Q: The target is alkylmercury lyase, with this sequence: MAEQRGPRVELLWFQDCPNHQAARAMLGDLLSELAPGTTVEDVDASDPAVAEQNRFPGSPTIRIDGRDVDPSFRDPGDYTPRCRLYYTAEGLRGVPERAWVVSALRASLERRGHAVR

The starting nanobody is: EVQLLESGGGEVQPGGSLRLSCAASGFTSSGYFISWYRQAPGKQREWVSTIDNNGYAYYAESVKGRFTISRDNAKNTLYLQMSSLRAEDTAVYYCAKNPGDPGDLIDKPDSIKYWGQGTLVTVKP

Modelled complex:
């Protein structure tokens, strides 16, 4: 049972992959709209030890309440820092779908008893 | 300036093998994906395979288990090892640099700005 205020949001990234900037901008927009006051925990997974510790599947990775936002996510078993590709409905992209993040945020808010507008 | 030069195409019997090469220059490999595409006679270009800068590979369903993409970062060269070739693999094969905009589709040709000139692979009937 969650007694915490808002969703736990993590952005895991790798410095040689610039795609996290687009992901951060999207998160900022969505959080200001859906969960104001929620901060993003930045995890710099450029260090292989940090990548291993966080089971890093590639940059950028967005987790909400510890869960990857990609509905088809499978643990890769290899956490070497890298750029990540996402299978979206339209094809392969270097960032998660906005709709996946929206769905995950709404589900988190419902679990916490918040009204979602 | 981005340059991509494919080589290694030729004629082969069904079940045979070929290895394609793509010499790349004019960009840093960090943060970009490099891909193979192909175009069969009378068809649109279709995505074949993509590799990231750490060597993780992605494949179209039609070539999984038969093709292997690899990269030699020291030589800035991309390879496509093709095995168990079939007549439907006959095509001009292109090396492509994905556009670098994270919102762009990697497996769709309309998003690709930089193409090589192509190398012809013919699998005899």
């Amino acid at each position: 049972m969650a007694e915490q205020r808002g969703p736990r949001v993590e952005l895991l990234w790798f410095q040689d992959c610039p795609n996290h900037q687009a992901a951060r901008a999207m998160l900022g927009d969505l959080l200001s709209e859906l969960a104001p006051g929620t901060t993003v925990e930045d995890v710099d997974a450029s260090d292989p030890a940090v990548a291993e510790q966080n089971r890093f599947p590639g940059s950028p990775t967005i987790r909400i309440d510890g869960r990857d936002v990609d509905p088809s996510f499978r643990d890769p078993g290899d956490y070497t820092p890298r750029c990540r590709l996402y299978y979206t409905a339209e094809g392969l992209r270097g960032v998660p779908e906005r709709a996946w993040v929206v769905s995950a945020l709404r589900a988190s808010l419902e679990r916490r008893g918040h009204a979602v507008r | 300036e981005v340059q991509l030069l494919e080589s290694g195409g030729g004629e082969v019997q069904p079940g045979g093998s070929l290895r394609l090469s793509c010499a790349a220059s004019g960009f840093t490999s960090s943060g970009y994906f490099i891909s193979w595409y192909r175009q069969a006679p009378g068809k649109q270009r279709e995505w074949v395979s993509t590799i990231d800068n750490n060597g993780y590979a992605y494949y179209a369903e039609s070539v999984k288990g038969r093709f292997t993409i690899s990269r030699d970062n020291a030589k800035n060269t991309l390879y496509l090892q093709m095995s168990s070739l079939r007549a439907e693999d006959t095509a001009v094969y292109y090396c492509a640099k994905n556009p670098g905009d994270p919102g762009d589709l990697i497996d769709k040709p309309d998003s690709i700005k930089y193409w090589g000139q192509g190398t012809l692979v013919t699998v005899k009937p």

A: All structures and effects on binding discussed here are computed, not measured.

Q: What happens when the first trial changes binder proline 102 to isoleucine?

A: Predicted affinity decreases. Pro102, in CDR3, rests against the target's Asn19, Ala22 and Val95, and its backbone hydrogen-bonds to that of target Gly94. The isoleucine variant cannot be placed reliably, so its contacts are unknown. Proline's ring restricts the backbone and may hold the loop in a shape that suits this site.

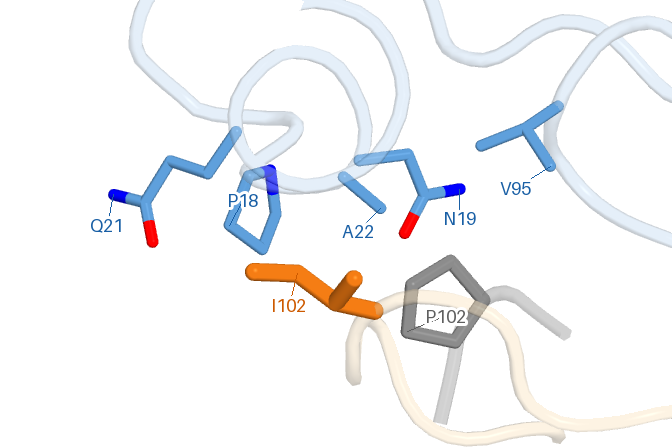
Binder proline 102 (gray) to isoleucine (orange), with target residues in blue, including Asn19, Ala22 and Val95. Only one of the repeated predictions is pictured each time, with dashes for its possible hydrogen bonds; the text goes by what most predictions agree on, which may be fewer bonds.

Q: And proline 102 to leucine?

A: It scores far below the parent sequence, which is still the starting design. No dependable bound arrangement emerges. Leucine is hydrophobic too, so a nonpolar side chain alone seems insufficient to replace proline against target Ala22 and Val95.

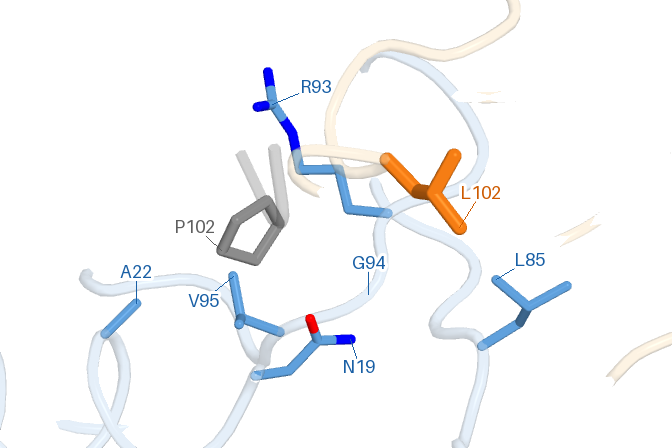
Proline 102 to leucine, overlaid on the parent's pose near target Asn19, Ala22, Gly94 and Val95.

Q: Further along CDR3, what does leucine 105 to asparagine do?

A: This mutation is predicted to weaken binding. Leu105 lies against target Glu90, Gly91 and Arg93. Asparagine hydrogen-bonds to Arg93 and the Glu90 backbone, but keeps close packing only with Arg93. Those bonds, even with a new contact between binder Tyr58 and target Tyr87, apparently fail to repay the lost packing and the cost of taking a polar group out of water.

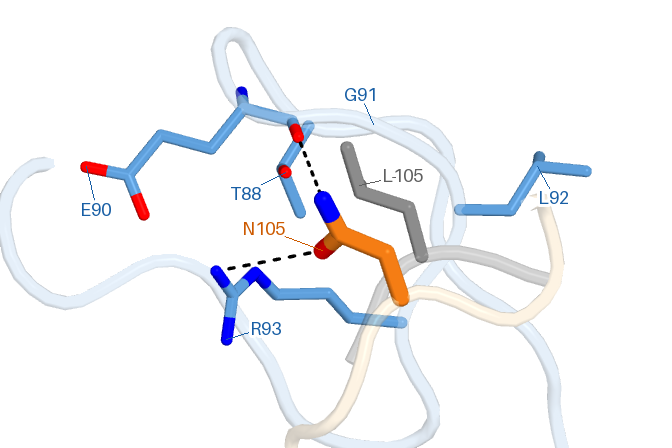
Leucine 105 to asparagine beside target Glu90, Gly91 and Arg93.

Q: How does proline 102 to phenylalanine fare?

A: It is computed to be unfavorable. Proline's fit against target Asn19, Ala22 and Val95 gives way to an uncertain placement. The aromatic ring may be too bulky, and it cannot restrain the backbone as proline does.

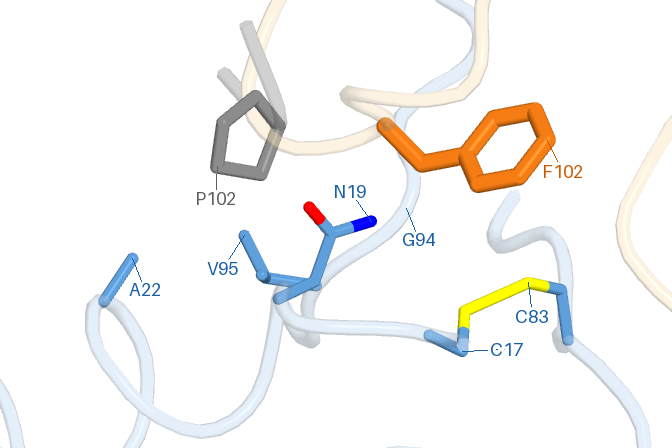
Proline 102 to phenylalanine, with target Asn19, Ala22, Cys83 and Val95.

Q: What about its neighbor, glycine 103 to aspartate?

A: Predicted affinity is essentially unchanged, and the parent sequence stays. The Gly103 backbone hydrogen-bonds to target Arg93, whereas aspartate only grazes that residue. No salt bridge appears, though loose attraction between the opposite charges might offset the lost bond.

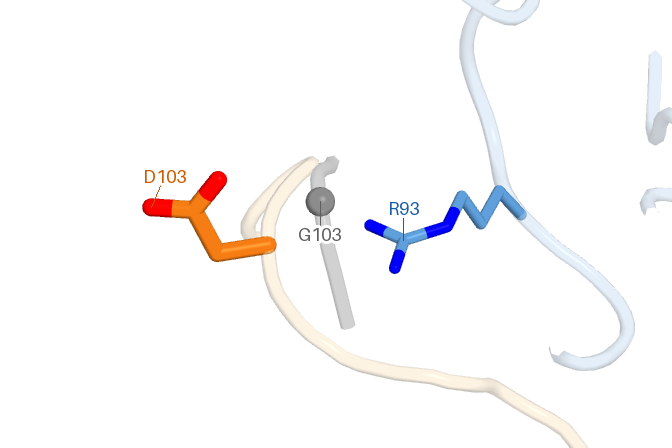
Glycine 103 to aspartate next to target Arg93.

Q: What follows from changing aspartate 107 to leucine, also in CDR3?

A: Predicted affinity decreases sharply. Asp107 sits against target Gly91 and Leu92 and hydrogen-bonds to the Leu92 backbone. The variant has no trustworthy pose, but the result suggests that a small polar side chain suits this stretch of target backbone better than a hydrocarbon.

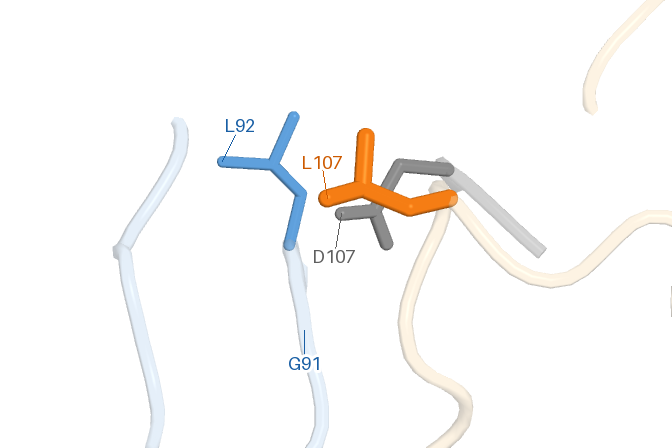
Aspartate 107 to leucine, overlaid on the parent's pose by target Gly91 and Leu92.

Q: How does proline 102 to glutamine compare?

A: It scores below the parent sequence. Glutamine could in principle hydrogen-bond to target Asn19, which proline touches, but its placement is too uncertain to tell. With polar, aliphatic and aromatic replacements all unfavorable, proline's compact, rigid shape looks like the relevant property.

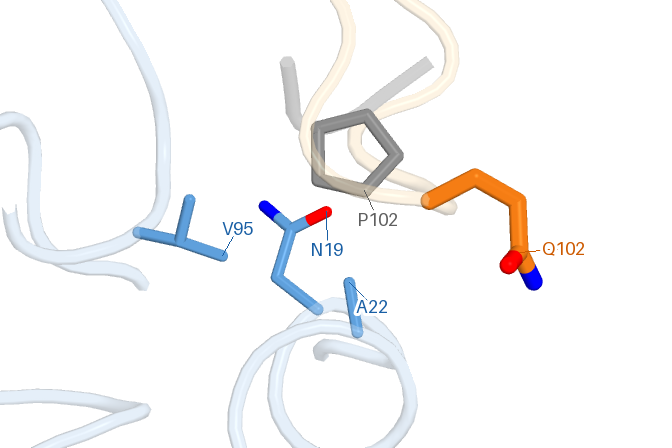
Proline 102 to glutamine near target Asn19, Ala22 and Val95.

Q: The next trial pairs phenylalanine 33 to valine with asparagine 54 to leucine. What is the result?

A: Together they are predicted to weaken binding greatly. In the parent, Phe33 of CDR1 covers target Cys83 and Leu85, while Asn54 of CDR2 meets target Arg82. Neither new residue can be located with confidence. Valine offers less surface and leucine removes a polar partner for arginine, but their effects cannot be separated.

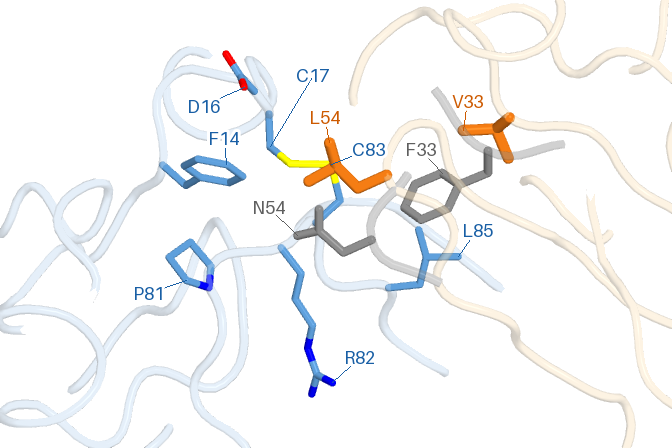
Phenylalanine 33 to valine and asparagine 54 to leucine, with target Arg82, Cys83 and Leu85.

Q: And tyrosine 56 to asparagine together with proline 102 to threonine?

A: Predicted affinity is much lower. The pair removes both the CDR2 aromatic ring that leans on target Arg82 and the proline beside target Val95. No reliable complex is predicted, and either mutation or both could be responsible.

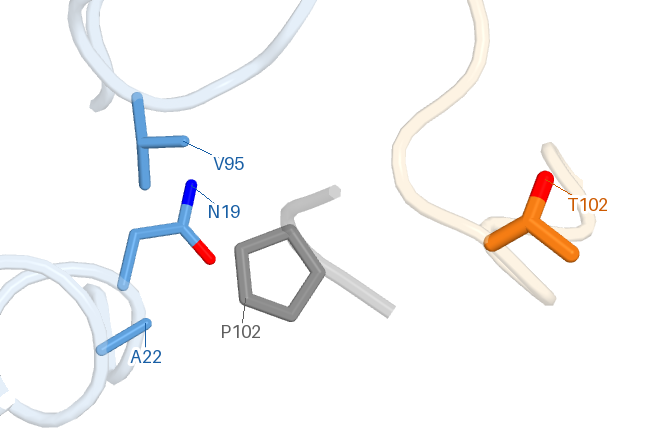
Proline 102 to threonine, overlaid on the parent's pose beside target Asn19, Ala22 and Val95.

Q: What does phenylalanine 33 to asparagine do by itself?

A: It is computed to be unfavorable. The new contacts are uncertain, but a small amide is plausibly a poor substitute for a broad nonpolar ring over target Cys83 and Leu85. This single mutation supports a role for binder Phe33 itself.

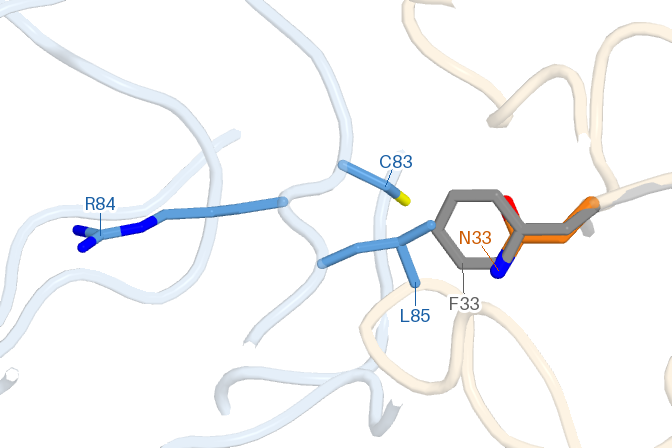
Phenylalanine 33 to asparagine, overlaid on the parent's pose with target Cys83, Arg84 and Leu85.

Q: Nearby in CDR1, what about glycine 31 to serine?

A: Predicted affinity increases, and Ser31 enters the parent sequence. Gly31 only brushes target Asp16, Pro18 and Cys83, and serine makes no consistent target contact. Binder Pro102 also loses its packing against target Ala22, so the contacts do not explain the gain. Serine may make the loop less flexible.

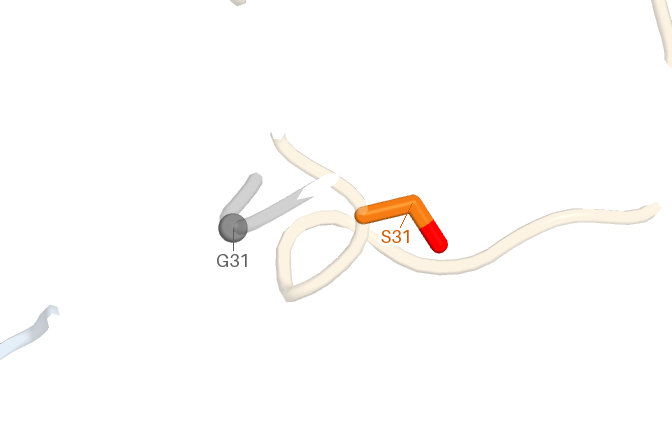
Glycine 31 to serine, with the earlier binder overlaid on the new pose and no target residue near enough to draw.

Q: How do leucine 105 to tyrosine and isoleucine 106 to leucine fare together?

A: The pair is predicted to strengthen binding, and both join Ser31 in the parent sequence. Tyr105 keeps the packing against target Glu90, Gly91 and Arg93 and adds a hydrogen bond to Arg93. Leu106, like isoleucine, touches target Leu85 and Leu92 and bonds backbone to backbone with Leu92. Binder Lys108 also gains a hydrogen bond to the target's Glu90 backbone. Tyrosine may help by adding a polar bond without giving up surface as asparagine does, but this trial isolates neither mutation.

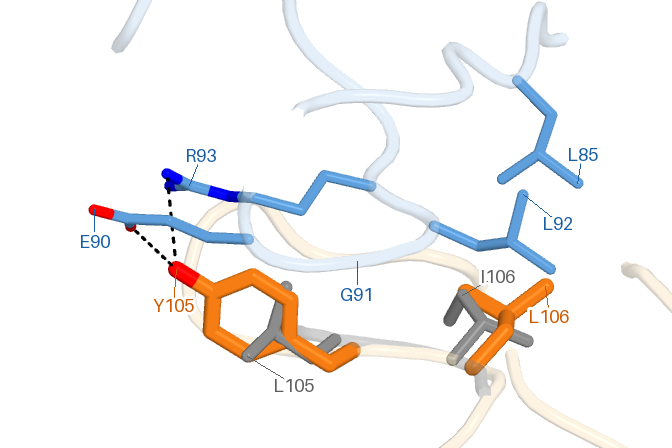
Leucine 105 to tyrosine and isoleucine 106 to leucine, with target Leu85 and Glu90 through Arg93.

Q: What happens with glycine 100 to aspartate in CDR3?

A: It scores above the parent sequence and is carried forward. Gly100 has only a glancing contact with target Asn19, and aspartate has no steady partner on the target. However, binder Pro102 now presses against target Gly94 and recovers the backbone hydrogen bond to it seen in the starting design. The benefit may therefore be indirect, through the loop's shape.

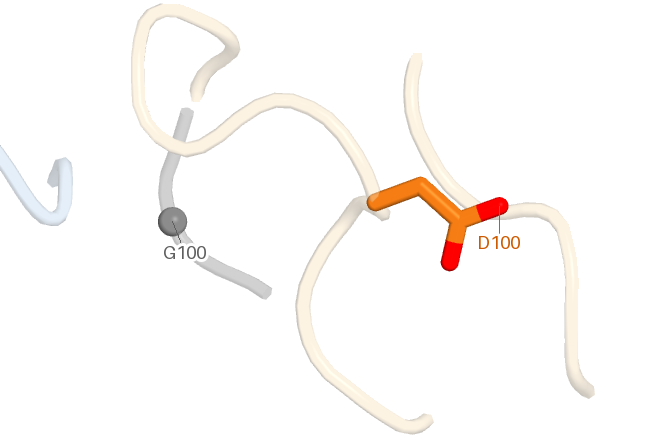
Glycine 100 to aspartate, with the earlier binder overlaid on the new pose and no target residue within drawing range.

Q: And lysine 108 to arginine, in the same loop?

A: Predicted affinity stays about level, so the parent sequence keeps lysine. Both residues hydrogen-bond to the backbone of target Glu90, and arginine adds a salt bridge to its side chain. Competition from water may leave that charge pair with little net value.

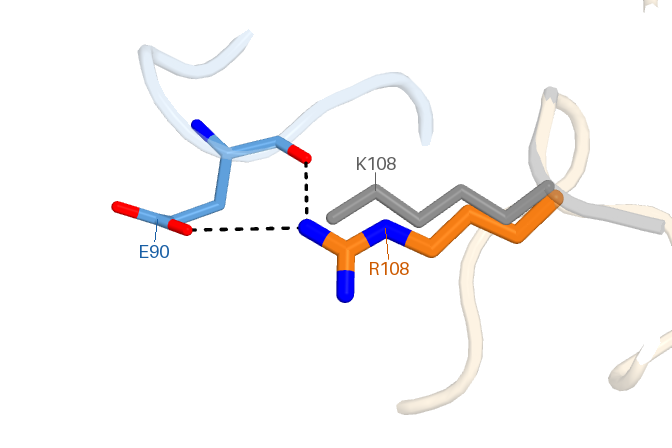
Lysine 108 to arginine beside target Glu90.

Q: What does aspartate 107 to isoleucine do?

A: It is computed to be strongly unfavorable. Isoleucine still touches target Leu92 and bonds to it through the backbone, but loses target Gly91, and the binder shifts. Binder Tyr56 gains packing with target Arg82, and binder Tyr58 hydrogen-bonds to Arg82 and the target's Leu85 backbone. Meanwhile, binder Ser30 loses its backbone bond to target Cys83, and binder Phe33 and Asp52 lose contact with target Arg84 and Leu85, respectively. Taken with the leucine result, this suggests that Asp107 helps position the wider interface.

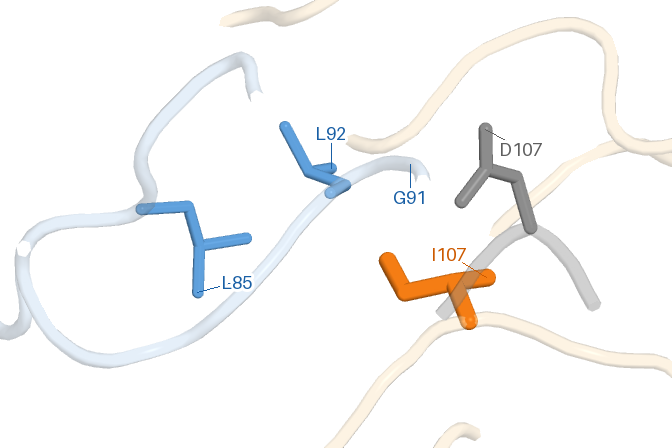
Aspartate 107 to isoleucine, with target Leu85, Gly91 and Leu92.

Q: Which design is best overall?

A: It combines glycine 31 to serine, glycine 100 to aspartate, leucine 105 to tyrosine and isoleucine 106 to leucine. Its predicted affinity is far higher than the starting design's, and its interface is modelled with confidence.

Its sequence is: EVQLLESGGGEVQPGGSLRLSCAASGFTSSSYFISWYRQAPGKQREWVSTIDNNGYAYYAESVKGRFTISRDNAKNTLYLQMSSLRAEDTAVYYCAKNPDDPGDYLDKPDSIKYWGQGTLVTVKP

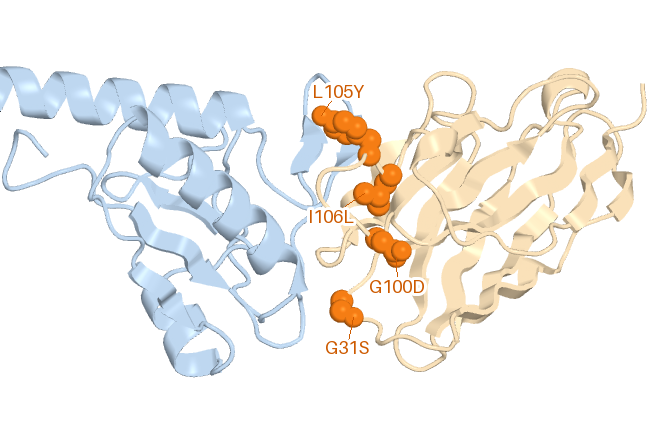
The whole final complex, with the target pale blue, the binder pale orange and side chains that differ from the start as orange spheres.

Q: What does this target want from a binder?

A: The predictions favor a CDR3 that follows target Glu90 through Val95, combining backbone hydrogen bonds with close packing. That means a compact, rigid proline at binder position 102, an aliphatic residue at 106 against target Leu85 and Leu92, and aspartate at 107. At 105, the favored design has a broad side chain with a polar tip, a tyrosine that bonds to target Arg93 and Glu97 in the final model. Lysine and arginine serve about equally at 108.

Around target Arg82 through Leu85, the predictions favor keeping the binder's aromatic Phe33, accompanied by hydrogen bonds from its Ser30, Asn53 and Asn54. Binder Trp47, Thr50 and Tyr58 help cover target Leu92, though no trial tests them. Serine at 31 and aspartate at 100 score above glycine without steady target contacts, perhaps by shaping their loops.

The predictions disfavor replacing binder Pro102, putting a branched hydrocarbon at 107, or trading the packing at 33 or 105 for a small amide. An added hydrogen bond or salt bridge does not necessarily raise predicted affinity, especially when packing is lost to make it.